# Sequence changes in a nanobody against a ubiquitin-like protease family protein

The target is a ubiquitin-like protease family profile domain-containing protein from Eurotiomycetidae.

Target sequence: MGPMIYLAIFSNGPRSAHWAIFVPEAGNPQNPQKGKLIHVTGNPVTGFFLQFKRNYDFTQTRTAHEIIPLTEIDERLVSNPQSTNAPPTNDTTARDQLESVATVVNPPGRSPNPFDTAAPNCQTWIRWYVGELVRRDLVLEAANEVLDNARQNFA

Starting nanobody, numbered sequentially along the chain: EVQLVESGGGLVQPGGSLRLSCAASGVTSSISVMGWFRQAPGKGREFVATHYSSSSSSRTNYADSVKGRFTISRDNAGNSVYLQMNSLRAEDTAVYYCLFHDLGGTEVVDDYEYWGQGTQVTVSS

Backbone model:
Amino acid sequence: MGPMIYLAIFSNGPRSAHWAIFVPEAGNPQNPQKGKLIHVTGNPVTGFFLQFKRNYDFTQTRTAHEIIPLTEIDERLVSNPQSTNAPPTNDTTARDQLESVATVVNPPGRSPNPFDTAAPNCQTWIRWYVGELVRRDLVLEAANEVLDNARQNFA
Amino acid sequence: EVQLVESGGGLVQPGGSLRLSCAASGVTSSISVMGWFRQAPGKGREFVATHYSSSSSSRTNYADSVKGRFTISRDNAGNSVYLQMNSLRAEDTAVYYCLFHDLGGTEVVDDYEYWGQGTQVTVSS
Repeated sequence: MGPMIYLAIFSNGPRSAHWAIFVPEAGNPQNPQKGKLIHVTGNPVTGFFLQFKRNYDFTQTRTAHEIIPLTEIDERLVSNPQSTNAPPTNDTTARDQLESVATVVNPPGRSPNPFDTAAPNCQTWIRWYVGELVRRDLVLEAANEVLDNARQNFA
Repeated sequence: EVQLVESGGGLVQPGGSLRLSCAASGVTSSISVMGWFRQAPGKGREFVATHYSSSSSSRTNYADSVKGRFTISRDNAGNSVYLQMNSLRAEDTAVYYCLFHDLGGTEVVDDYEYWGQGTQVTVSS
């Protein structure tokens, strides 16, 4: 029985909701509120860029959000020690196997037509990332079903 | 909070060169995109070049119409961006706008795009 990782879904104004993978701190309580996020940032005008958010705390955000279970993973794939009083930070350097897979899944580039509603976005990358995890047998295929049923708009 | 100050536009003959500068103040993030878009009379704003910077990497991107003629660069702190424009042509005539897009904020979903007021580039014989 390995730790649960989550899909975090954030309100994004009039645009499609923003998706991120949430990995709670080790020693996780039943309602996890702090940990790391794995996602891409940016937009179709500039392109997207891999980002790891460290020491992220859902109790400190004013952005409306929903956190849903995605899948259990082998505890050996994650390294997410609890950080006391450390401020949130951002980086792009992988610290465990889960994050290492993220570094080889290319984010969407700048879109030639960034106003096309079908332009690749952060949800697109999350599907690519989870798909790669499934392909490597690191998570179960059921994770794709969670993404297929997850809300794409937050209104 | 972020403010952009553009400079370096002007009138130049075909084949000439100009260097645009954009200084950003109020920047608190080490992860951002800076760049240039341009708008010719009667046309929409079009992509010219961008420079993505993080603490560990950078990446540039250019419109096909300017590749080989324009070079984007950025200072080490990432507070200023430059566009070296060589071999200028009449079709490069436009107002050039500086872009700053903060990607390193503490909120997950922040679309902090900042635009300068623009600087005019005129290529005329």

All structures and outcomes here are computed predictions, not measurements.

## S56I

S56I ranks far lower than the starting design. The binder's S56, in CDR2, hydrogen bonds to T92 in a target loop, whereas the mutant cannot be placed reliably on the target. Isoleucine removes the hydroxyl and adds branched bulk, either of which may be responsible.

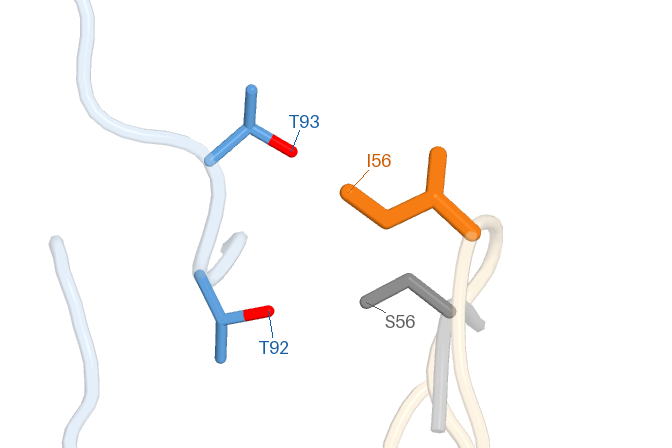
S56I is shown near target T92 and T93, with the old side chain gray, the new one orange and target residues blue. In every panel, a dashed line is a polar contact in that particular model; only those that persist from model to model count as bonds in the text.

## I31R, V33I and E113F

Together, I31R, V33I and E113F are predicted to impair binding severely. In CDR1, I31 originally rests against target N90, and V33 against T46 and F49; in CDR3, E113 hydrogen bonds to target N43. The mutant has no dependable binding mode. Phenylalanine cannot supply that hydrogen bond, but the three effects are inseparable.

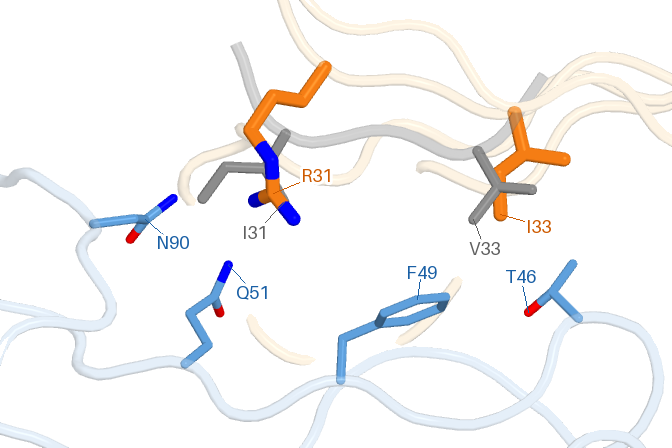
V33I and I31R are shown with target T46, F49, Q51 and N90.

## V33F, T106E and D111E

With V33F, T106E and D111E, predicted affinity is much lower. Beforehand, V33 meets target T46 and F49, T106 only grazes K53, Y56 and P88, and D111 forms a salt bridge with R15. The mutant's placement is uncertain. Each change enlarges a side chain, so crowding is plausible, though none is isolated.

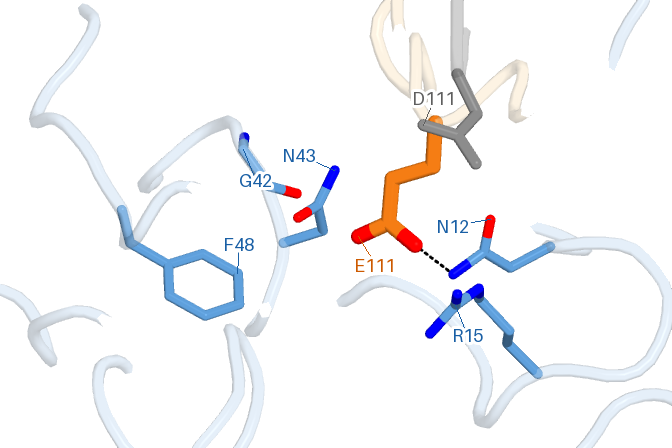
D111E is shown with target N12, R15, G42, N43 and F48.

## S56K

The S56K mutant ranks well below the starting design. No reliable complex replaces the one in which serine bonds to target T92. Since both lysine and isoleucine fare poorly, this position probably needs a short polar side chain.

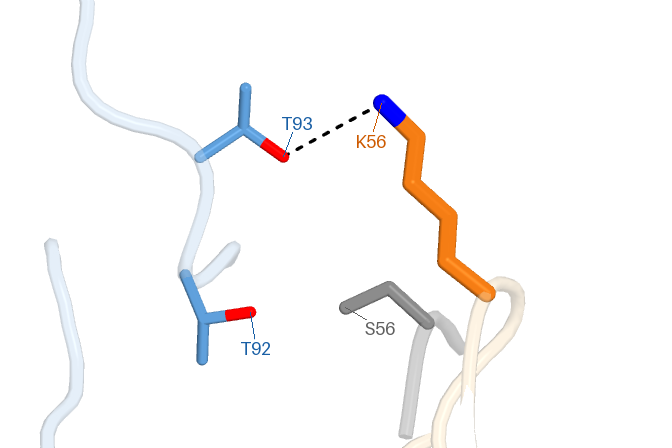
S56K is shown beside target T92 and T93.

## E107R

E107R is predicted to impair binding greatly. The CDR3 glutamate lies against target T61 and hydrogen bonds to T61 and T63; with arginine, the binding mode becomes uncertain. A carboxylate accepts hydrogen bonds from threonine hydroxyls, a role arginine cannot fill, and the target's neighboring R62 may repel a positive charge.

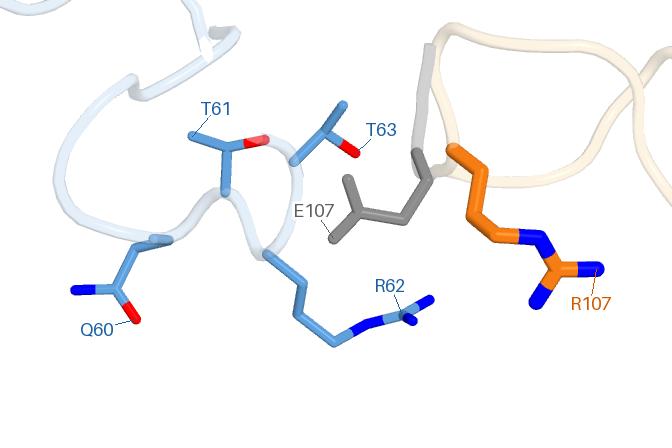
E107R is shown with target Q60, T61, R62 and T63.

## I31P, R59A and L103R

Combining I31P, R59A and L103R gives a far lower rank. Originally I31 contacts target N90 and R59 contacts F49, while L103 sits against T41 and F49 and bonds through its backbone to Q51. The mutant is not placed convincingly. Trimming one partner of F49 and charging another could be costly, as could proline's constraint on CDR1.

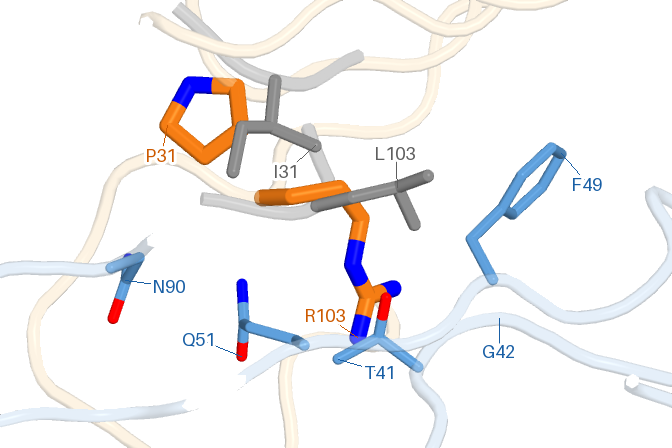
L103R and I31P are shown with target T41, G42, F49, Q51 and N90.

## V108P

V108P is predicted to improve binding and becomes the current lead. Valine at this CDR3 position contacts target F10, H18, K53 and Y56. Proline exchanges H18 for L37 and keeps the others, while the binder's T106 settles against target P88. The compact, nonpolar ring appears to suit this largely hydrophobic site and may also stiffen the loop.

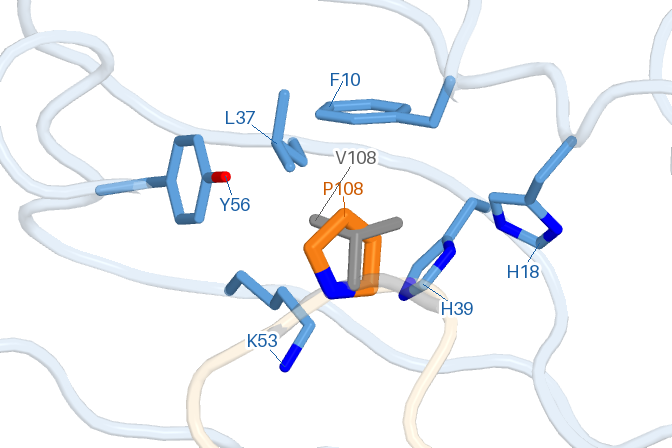
V108P is shown among target F10, H18, L37, H39, K53 and Y56.

## G105R

Predicted affinity falls far below the current lead's with G105R. The CDR3 glycine makes backbone hydrogen bonds to target K53 and N90, but the arginine mutant lacks a trustworthy position on the target. Such a close backbone approach may leave no room for a side chain.

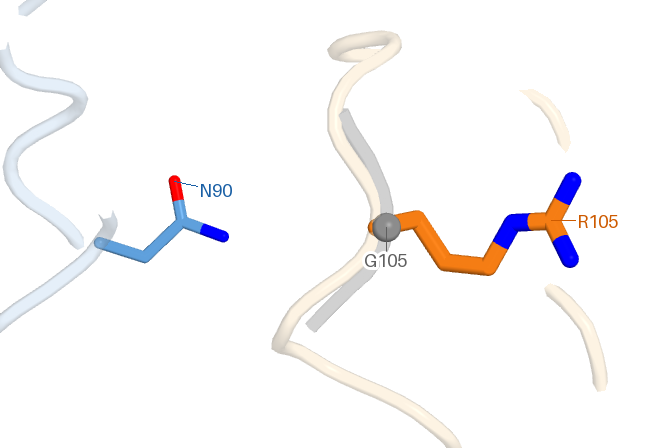
G105R is shown beside target N90.

## P108N

P108N ranks much lower than the current lead. Proline's contacts with target F10, L37, K53 and Y56 give way to an uncertain complex. Asparagine is similar in size but polar, and since valine and proline both fit here, the site likely calls for nonpolar character.

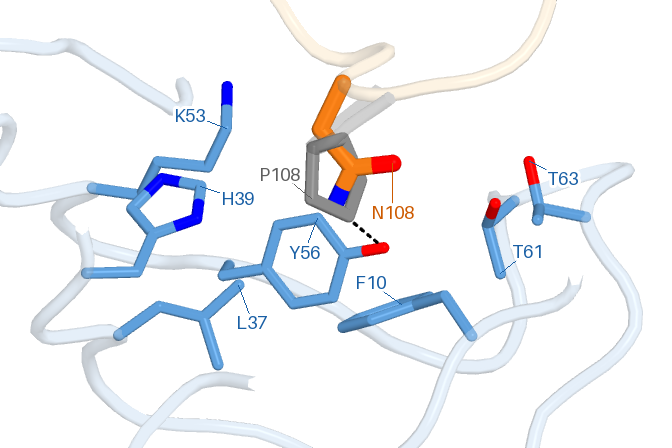
P108N is shown with target F10, L37, H39, K53, Y56, T61 and T63.

## G105N

G105N is predicted to impair binding heavily. The complex that holds glycine's backbone against target K53 and N90 is again not reliably recovered. That a smaller, neutral residue fares poorly, as arginine does, points to a need for glycine's size or backbone flexibility.

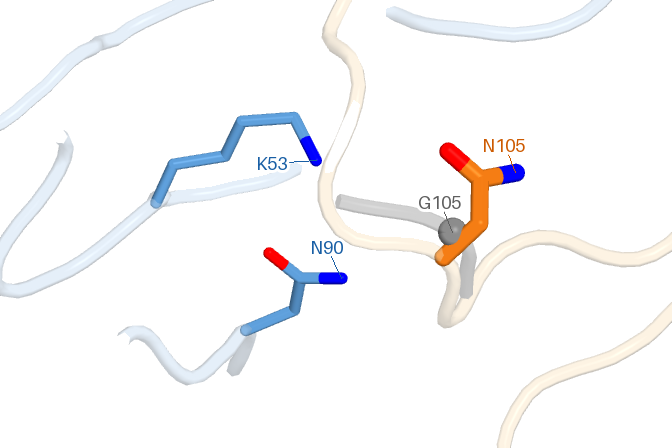
G105N is shown with target K53 and N90.

## I31F

The I31F mutant ranks higher and takes over as the current lead, retaining V108P. Isoleucine touches target N90, whereas phenylalanine extends across N90, D91 and T92. Its broad ring probably covers more of this polar stretch without requiring a hydrogen bond partner.

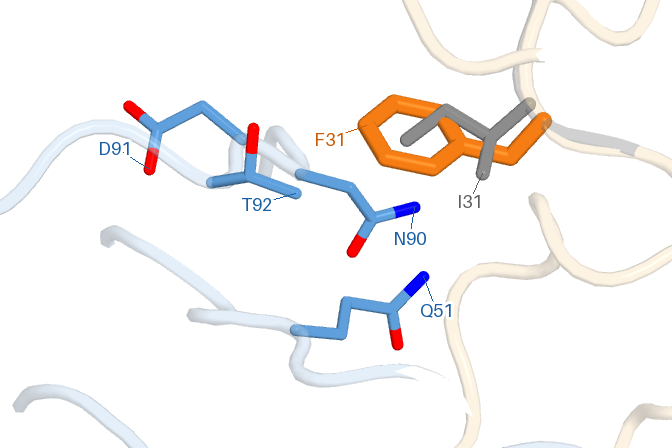
I31F is shown with target Q51, N90, D91 and T92.

## S55R, T106Y and E107D

S55R, T106Y and E107D leave predicted affinity essentially unchanged and are not carried forward. In CDR2, S55 has no persistent contact, while R55 hydrogen bonds to the backbone of target N90. Y106 keeps threonine's contacts with target K53 and P88, reaches Y56 and Q60, and bonds to the D57 backbone.

The shorter D107 preserves hydrogen bonds to target Y56, T61 and T63, but gives up the packing against Y56 and T61 and the R62 salt bridge that glutamate has in the current lead. Elsewhere, the binder's P108 gains target H39, and G105 loses its bond to N90. Gains and losses may cancel.

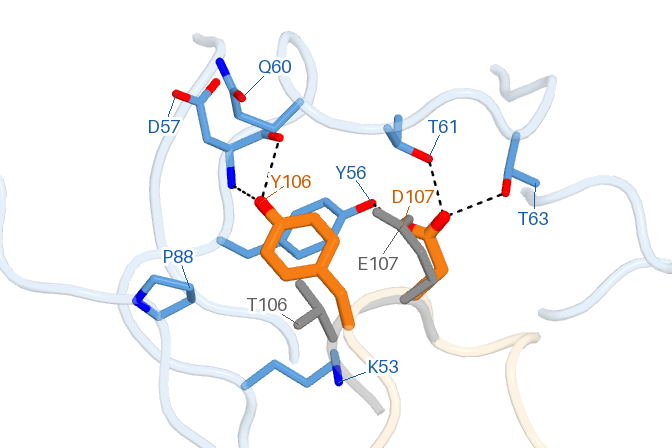
E107D and T106Y are shown with target K53, Y56, D57, Q60, T61, T63 and P88.

## D110S, Y112P and E113D

Predicted affinity is higher with D110S, Y112P and E113D, and all three CDR3 changes enter the current lead. Position 110 trades a salt bridge with target R62 for faint contact with T41 and G42. Position 112 loses its marginal contact with R62, and D113 keeps glutamate's hydrogen bond to N43.

The binder's E107 gains a backbone bond to target K53 and framework W115 meets V45, while H101 loses packing against G42 and N43 and a hydrogen bond to T46. These contacts do not clearly explain the gain; a better loop shape is possible, but no single change can be credited.

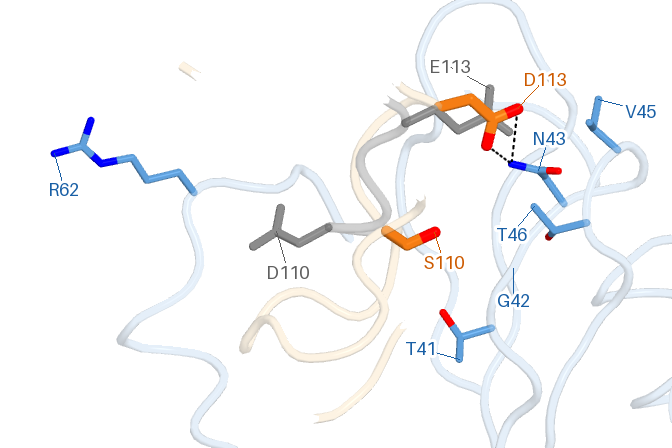
E113D and D110S are shown with target T41, G42, N43, V45, T46 and R62.

## L99Y, L103F and V109Y

The mutant with L99Y, L103F and V109Y ranks far below the current lead. Y99 lies against target T46, which leucine only brushes, and the binder's H101 loses its contact there. F103 keeps leucine's contacts and adds target G42. Y109 leaves valine's partners, target N12 and H18, for T63, while the backbone of P108 bonds to H18. The added aromatic bulk may distort the fit of CDR3, although the responsible change is unknown.

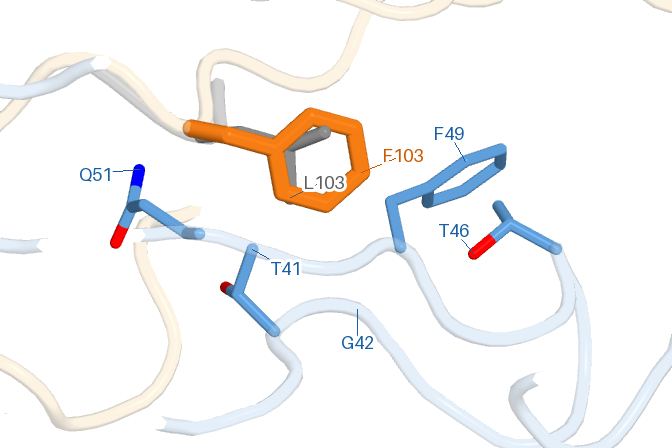
L103F is shown with target T41, G42, T46, F49 and Q51.

## Y52N, L103F and P108L

Y52N, L103F and P108L together are predicted to impair binding sharply. In the current lead, Y52 and L103 both contact target F49, and P108 occupies the site beside F10, L37, K53 and Y56. The mutant yields no reliable complex. Losing the CDR2 aromatic ring or overfilling either CDR3 site could account for this.

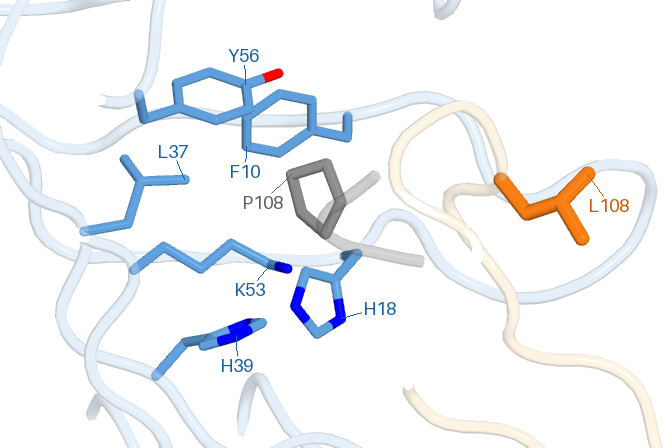
P108L, laid onto the earlier design's pose, is shown with target F10, H18, L37, H39, K53 and Y56.

## Final design and target preferences

The best design carries I31F, V108P, D110S, Y112P and E113D. It ranks far higher than the starting design, and its interface is predicted with confidence.

Final sequence: EVQLVESGGGLVQPGGSLRLSCAASGVTSSFSVMGWFRQAPGKGREFVATHYSSSSSSRTNYADSVKGRFTISRDNAGNSVYLQMNSLRAEDTAVYYCLFHDLGGTEPVSDPDYWGQGTQVTVSS

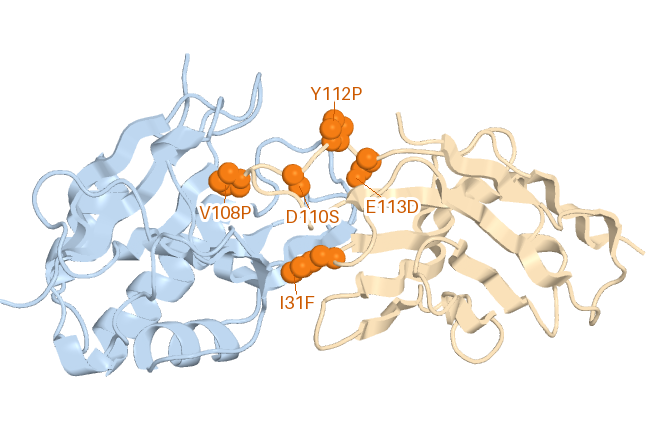
The final complex shows the target in pale blue, the binder in pale orange and side chains that differ from the start as orange spheres.

The predictions favor an interface carried mainly by CDR3, with backbone hydrogen bonds from binder residues 103 to 107 reaching target Q51, K53 and N90. Single changes support glycine at 105, compact nonpolar proline at 108 against target F10, L37 and Y56, and an acid at 107 facing T61 and T63. Outside CDR3, they support serine at 56 and phenylalanine at 31, both beside target T92.

Evidence is weaker for keeping binder V33, Y52 and L103 around target F49, V109 against N12 and H18, and an acid at 113 toward N43, since these are altered only in combination. Binder H101 also bonds to target N43, and framework F37, W115 and F47 contact target V45 or R110, but none is varied.

The predictions disfavor larger residues at binder positions 56 and 105, a positive charge at 107, a polar residue at 108, and simultaneous aromatic substitutions at 99, 103 and 109.